A nanobody against a helix-turn-helix transcriptional regulator

The target was a helix-turn-helix transcriptional regulator from Alphaproteobacteria, or possibly one domain of it.

Target sequence: MIDLVDEQTACRIIGGESNPIHRSTLWRGINSGRYPRPLKMNQSTNRWRRDELIAVIERAVAERDEQAA

Starting nanobody, numbered sequentially along the chain: QVQLVESGGGLVQPGGSLRLSCAASGSIFGEARKGWYRQAPGKQRELVAHISYLGTANYADSVKGRFTISRDNAKNTVYLQMNSLKPEDTAVYYCNEQAYGLDPDGNLLPERYDSWGQGTQVTVSS

This is the structural model for those sequences.
Amino acid sequence: MIDLVDEQTACRIIGGESNPIHRSTLWRGINSGRYPRPLKMNQSTNRWRRDELIAVIERAVAERDEQAA
Amino acid sequence: QVQLVESGGGLVQPGGSLRLSCAASGSIFGEARKGWYRQAPGKQRELVAHISYLGTANYADSVKGRFTISRDNAKNTVYLQMNSLKPEDTAVYYCNEQAYGLDPDGNLLPERYDSWGQGTQVTVSS
């Protein structure tokens, strides 16, 4: 079973525990390709795969780590 | 607030094995990078291994091929399987969590969570 999260949780995962990004920032990133697009569960319900959101963070961390090499 | 509790340390002969565990409690943010660090008497604390939420592991050169890090995301627990132990592995082993986030422009923020356990002693003596 895929672990899915709502928009509020997606914003928190991207920005960090105490500093979630605003939803407008999330959608700007989705539209530009920076963040994954949601799964549409029905007309008004969006869900994101937790692992896809975390992959964005982990790629950024890996890029920082490669700079040290 | 996150609390990290290590277990599994002890005294072992050279060539032996130990498995360390570290359970996290508190925060629901189980997405942190988890790691093991160690500190021998008179030395600086050093990285042993870390593993990302998605399973990417990295090891210090001194332990590659002998130690294996793993994690159980459902239990918020990280493990360190230590095989072929040597006297130079003697140290206090600390569990660590590091969580990251992005700013509004998509740039990586500095580490926001850096949580440490109390440590568990590993002694490898002939």

All the structures and binding outcomes described here were predicted by computation, and none was measured.

Step 1. With Y100D and L108S, both in CDR3, the nanobody was predicted to bind much worse than the starting design. Its Tyr100 had rested on target Val61, and its Leu108 on Ala60, Val61 and Arg64 of the same helix. The variant could not be placed reliably. Small polar side chains probably covered this hydrophobic patch poorly, though neither change was tested alone.

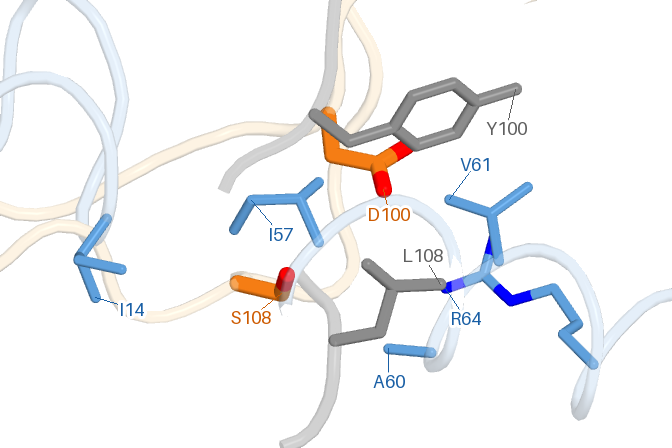
Y100D and L108S laid onto the earlier pose near target Ala60, Val61 and Arg64, with old side chains gray, new ones orange and target residues blue. In every panel, a dashed line is a polar contact in that particular model; only those that persist from model to model count as bonds in the text.

Step 2. D105E, in CDR3, was predicted to be harmless but no help. Aspartate and glutamate both only grazed target Arg34, so the extra length gained nothing, and the starting design remained the best design so far.

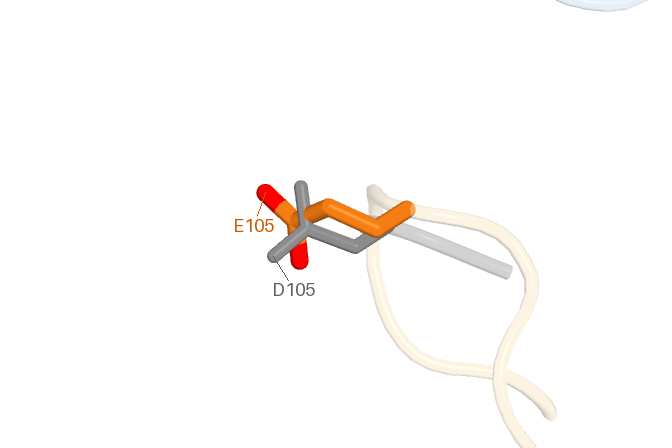
D105E, with no target residue near enough to be drawn.

Step 3. Pairing Y53V in CDR2 with L102W in CDR3 was expected to give a much weaker binder. The nanobody's Tyr53 had packed on target Ile54 and made a backbone hydrogen bond to Glu58. Its Leu102 had lain against target Ile14 and Ile57, hydrogen bonded to Ile14 backbone to backbone. No convincing complex emerged. Valine may have been too short, tryptophan too bulky, or both.

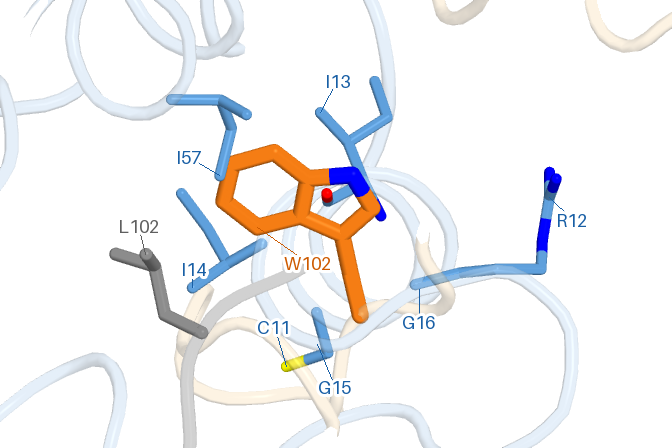
L102W laid onto the earlier pose, near target Ile13, Ile14, Gly15 and Ile57.

Step 4. The CDR2 change L54Y was predicted to be harmful. The nanobody's Leu54 had fitted among target Asp51, Ile54, Ala55 and Glu58, with a backbone hydrogen bond to Glu58. With tyrosine the binding mode became uncertain, suggesting that a large, flat ring suited this helical surface less well.

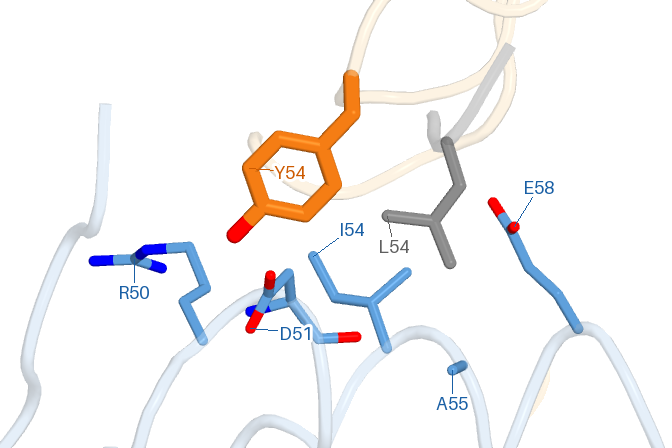
L54Y beside target Asp51, Ile54, Ala55 and Glu58.

Step 5. I28D in CDR1 and D105Q in CDR3 together left predicted binding about the same and were not kept. The nanobody's Ile28 had lacked a steady contact. Asp28 formed a salt bridge with target Arg12 but also came near the like-charged Glu17, and the two effects may have cancelled. Gln105 still only brushed target Arg34.

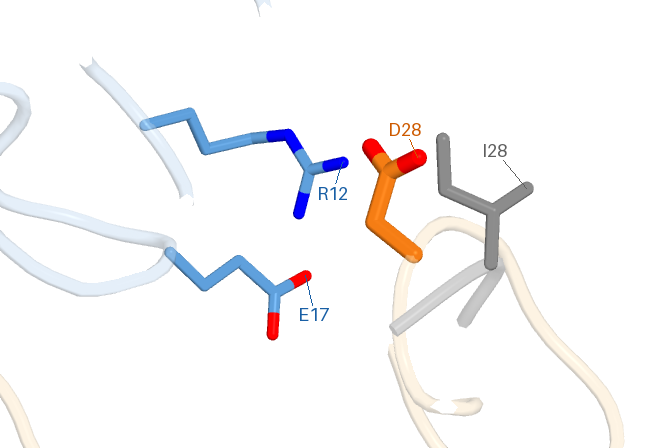
I28D with target Arg12 and Glu17.

Step 6. A nanobody carrying F29Y and L54K was predicted to bind worse. In CDR1, Phe29 had leaned on target Glu17, while Leu54 had held its place on the helix. The variant had no dependable pose. Both changes put polar groups on nonpolar packing residues, and either could have been responsible.

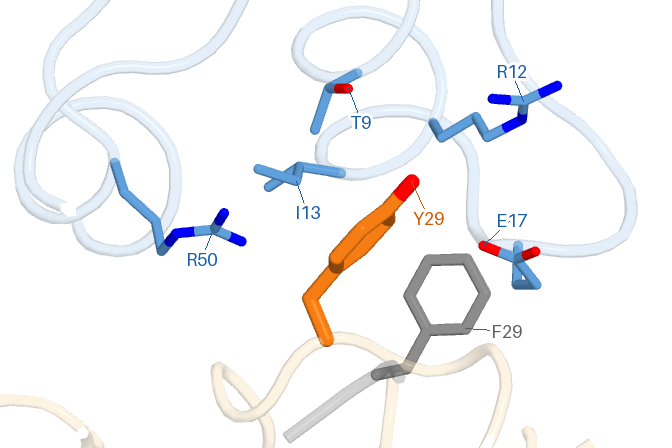
F29Y near target Thr9, Arg12, Ile13, Glu17 and Arg50.

Step 7. L54V with P104G was expected to make a weaker binder, and again the complex was poorly defined. Valine has less reach than the leucine that had spanned target Asp51 to Glu58. In CDR3, Pro104 had only skimmed target Thr25 and Arg28, but glycine could have loosened the loop. This step could not separate the two effects.

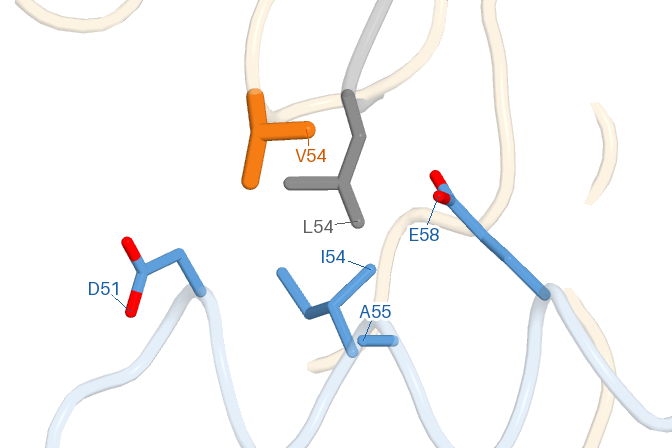
L54V beside target Asp51, Ile54, Ala55 and Glu58.

Step 8. E31D, in CDR1, was predicted to be helpful, and the variant became the best design so far. Glu31 had formed a salt bridge with target Arg50 and packed on target Ile54, and Asp31 kept only the packing. Elsewhere, the nanobody's Ile28 settled against target Glu17 and its Arg112 against Gly16. The shorter side chain may have let the loops seat better, outweighing the lost salt bridge.

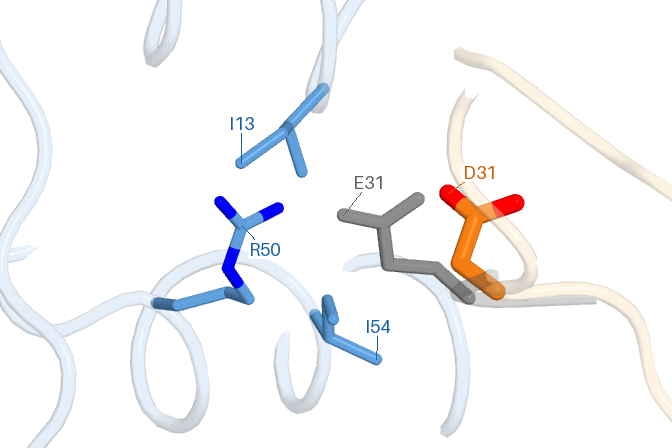
E31D with target Ile13, Arg50 and Ile54.

Step 9. Made alone, P104G gave a nanobody predicted to bind worse. Glycine grazed target Thr25 and Arg34 just as proline had in the best design so far, so the contacts did not explain the loss. A more flexible CDR3 was one possibility.

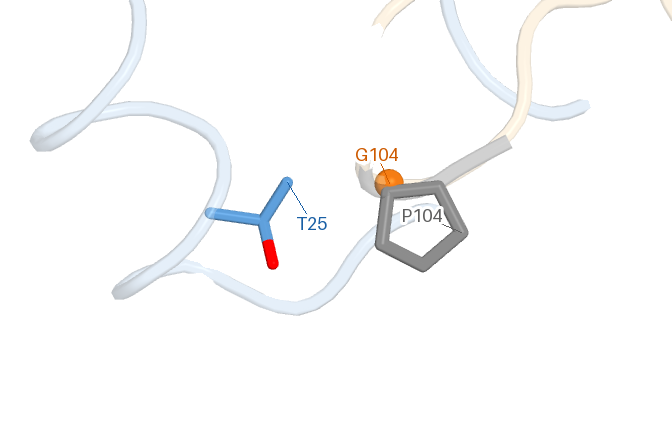
P104G near target Thr25.

Step 10. P104G combined with R112L was expected to yield a stronger binder, and both changes were carried forward. In CDR3, Arg112 had packed on target Gly16, whereas Leu112 only brushed Gly15 and Gly16. Gly104 stayed lightly in touch with target Thr25, and the nanobody's Ser52 gained packing on Glu58. Since P104G alone had been unfavorable, the gain pointed to Leu112, at least alongside Gly104. Its own sparse contacts did not show why.

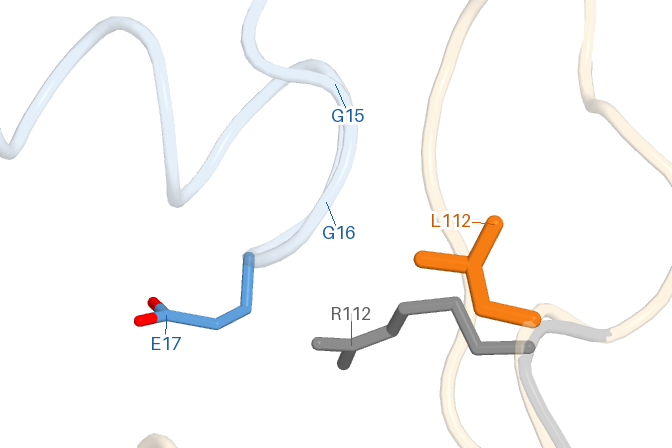
R112L next to target Gly15, Gly16 and Glu17.

Step 11. D31N was predicted to be neutral and was not adopted. Asparagine packed on target Ile54 as aspartate had, although the nanobody's Ser52 lost its packing on Glu58. Together with step 8, this suggested that a short side chain mattered more at position 31 than a negative charge.

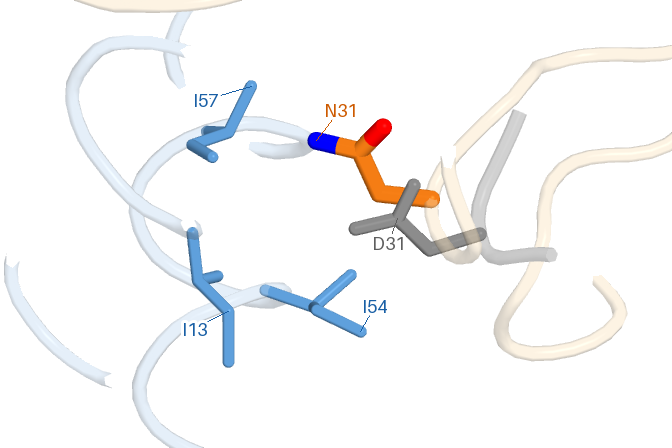
D31N with target Ile13, Ile54 and Ile57.

Step 12. The pair G104A and L108S was predicted to be very harmful. Ala104 made only glancing contact with target Thr25 and Arg34. Ser108 still met target Ala60 and Val61 but lost leucine's packing on Arg64, and a new backbone hydrogen bond from the nanobody's Leu109 to Arg64 did not compensate. Reduced hydrophobic cover was a plausible cause, consistent with step 1, though L108S was again not isolated.

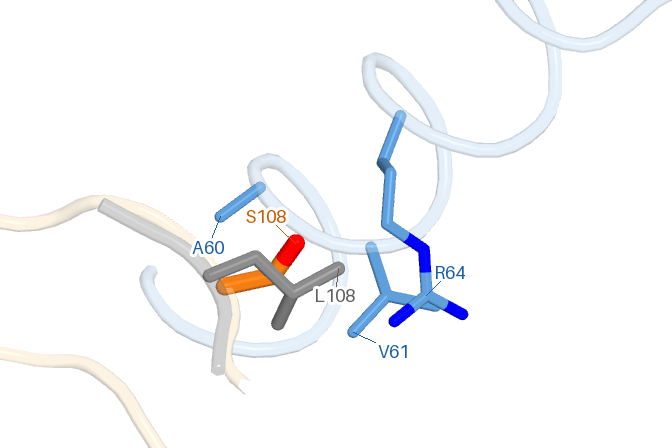
L108S against target Ala60, Val61 and Arg64.

Step 13. With Y53K and L108I, the nanobody was expected to be a much weaker binder. No reliable pose remained to show Lys53 taking over tyrosine's packing on target Ile54, or Ile108 taking over leucine's on Ala60, Val61 and Arg64. Lysine traded a ring for a charge, while isoleucine stayed hydrophobic but branched closer to the backbone. Either might have spoiled the fit.

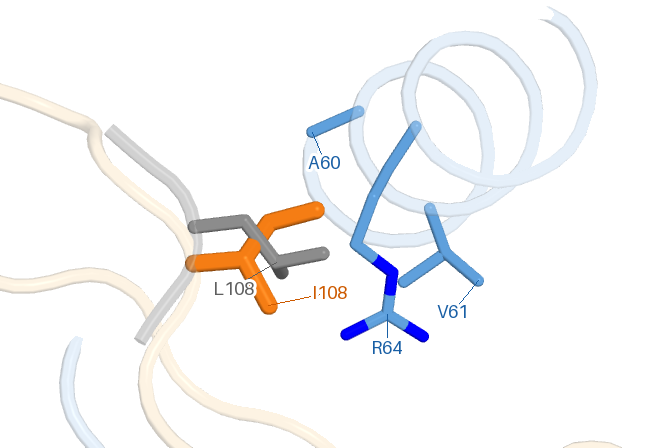
L108I against target Ala60, Val61 and Arg64.

Step 14. L54I together with G101Y was predicted to bind far worse. The nanobody's Ile54 kept only target Asp51 from leucine's contacts and lost the backbone hydrogen bond to Glu58. In CDR3, Tyr101 packed on target Ile14, Gly15 and Gly16, where glycine had scarcely touched. Meanwhile the nanobody's Arg33 lost its salt bridge to Asp65, and Ser52 its packing on Glu58. Either the new ring or the altered branching may have shifted the nanobody away from the helix.

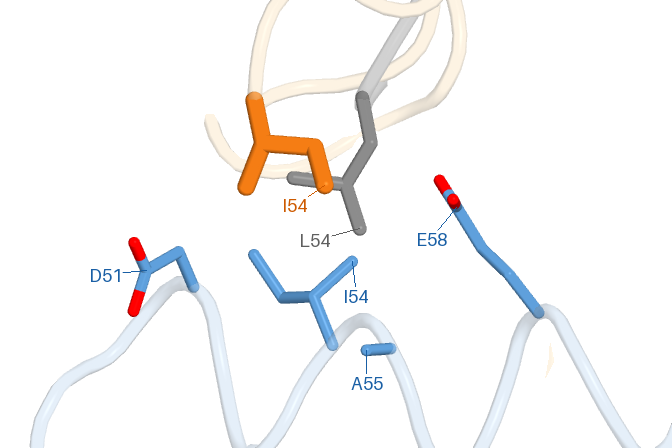
L54I beside target Asp51, Ile54, Ala55 and Glu58.

Step 15. F29L and K34R, both in CDR1, produced a variant predicted to bind better, which became the best design so far. Phe29 had packed on target Arg12 and Glu17. Leu29 kept these, added Thr9 and Ile13, and made a backbone hydrogen bond to Arg50. The nanobody's Asp31 now also packed on target Ile57 and Glu58, despite sharing the latter's charge, while Ser52 lost its packing on Glu58. Neither lysine nor arginine at nanobody position 34 made steady contact. A closer fit by leucine was therefore the likelier explanation, but the changes were not tested separately.

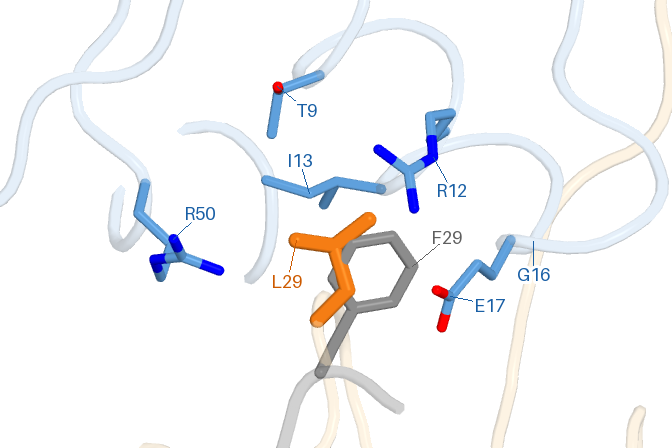
F29L among target Thr9, Arg12, Ile13, Glu17 and Arg50.

Step 16. Y100F with L102K was expected to be a far weaker binder, and its position on the target was uncertain. The nanobody's Tyr100 had by now added a hydrogen bond with target Arg64 to its packing on Val61, and phenylalanine lacks the hydroxyl that probably made it. Lysine brought a charge to the position where Leu102 had covered target Ile14 and Ile57. Both were plausible costs.

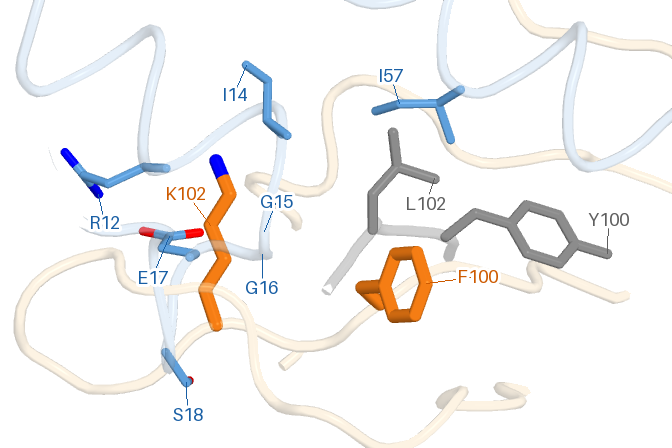
L102K and Y100F laid onto the earlier pose, near target Ile14, Gly15, Gly16 and Ile57.

Step 17. Introducing S52R and G104W was predicted to be strongly harmful. In CDR2, Ser52 had hydrogen bonded to target Glu58. Arg52 formed a salt bridge there and packed on Glu58 and Val61, and the nanobody's Tyr53 gained contact with Arg50. However, the backbone hydrogen bonds from Tyr53 and Leu54 to Glu58 disappeared, as did the bond from Tyr100 to Arg64. Trp104, like glycine, hardly met target Thr25. Arginine may have wedged CDR2 away from the helix, although an effect of tryptophan on CDR3 could not be excluded.

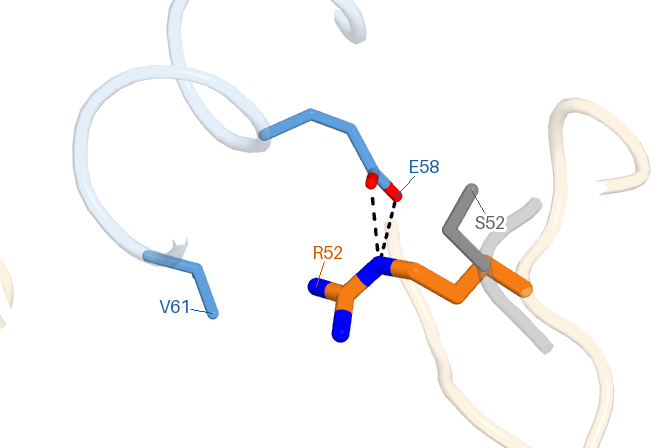
S52R with target Glu58 and Val61.

Step 18. The nanobody with D31G and L54F was predicted to bind much worse. Gly31 gave up aspartate's packing on target Ile54, Ile57 and Glu58, only grazing the isoleucines. Phe54 kept leucine's packing partners but not its backbone hydrogen bond to Glu58. The nanobody's Tyr53 gained target Asp51, while Leu29 lost Thr9 and Leu102 lost Ile57. The fit seemed to have loosened across the loops, through either change or both.

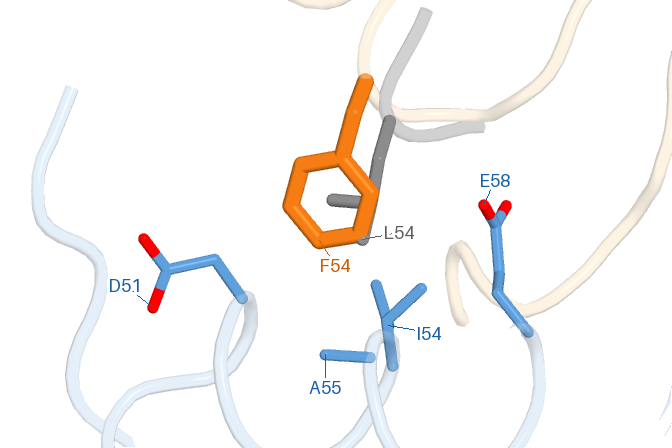
L54F beside target Asp51, Ile54, Ala55 and Glu58.

The best design overall came from step 15 and carried F29L, E31D, K34R, P104G and R112L. It had a confidently modelled interface and was expected to be a much stronger binder than the starting nanobody.

Final sequence: QVQLVESGGGLVQPGGSLRLSCAASGSILGDARRGWYRQAPGKQRELVAHISYLGTANYADSVKGRFTISRDNAKNTVYLQMNSLKPEDTAVYYCNEQAYGLDGDGNLLPELYDSWGQGTQVTVSS

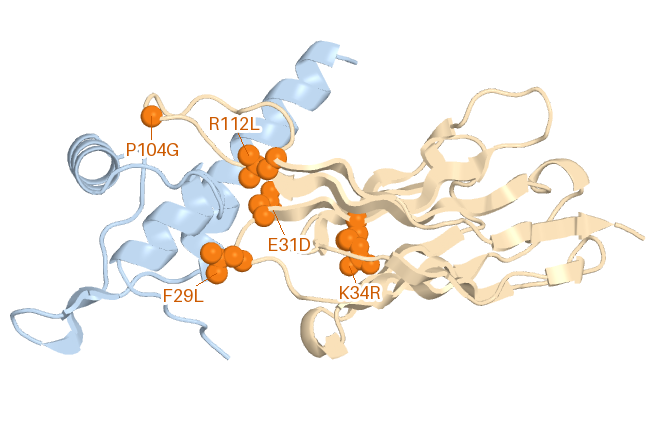
The final complex, with the target pale blue, the nanobody pale orange and the side chains that differ from the start as orange spheres.

The predictions favored a binder that lay closely along the target helix from Arg50 to Asp65. In CDR2, this meant a small hydrogen-bonding Ser52, an aromatic Tyr53 and a leucine at 54, all bonded to target Glu58, the latter two through their backbones. In CDR3, the preferred design kept Leu102 on target Ile14 and Ile57, Leu108 on Ala60, Val61 and Arg64, and Tyr100 packed on Val61 and hydrogen bonded to Arg64. The nanobody's Arg33 and Glu111 added salt bridges to target Asp65 and Arg64 respectively, though neither was varied. In CDR1, the models favored leucine at 29, against target Thr9, Arg12, Ile13 and Glu17, and a short aspartate or asparagine at 31. Nanobody position 105 tolerated the polar alternatives tried, and glycine at 104 was favored only alongside Leu112.

The predictions argued against polar or charged replacements for the hydrophobic packing residues, and against extra bulk at nanobody positions 52, 101 and 102, though this evidence came from paired changes. Every variant that replaced Leu54 was predicted to bind worse, even with another hydrophobic residue. A new salt bridge did not ensure better predicted binding, and the favored designs preserved close packing and the backbone hydrogen bonds to target Glu58 and Ile14.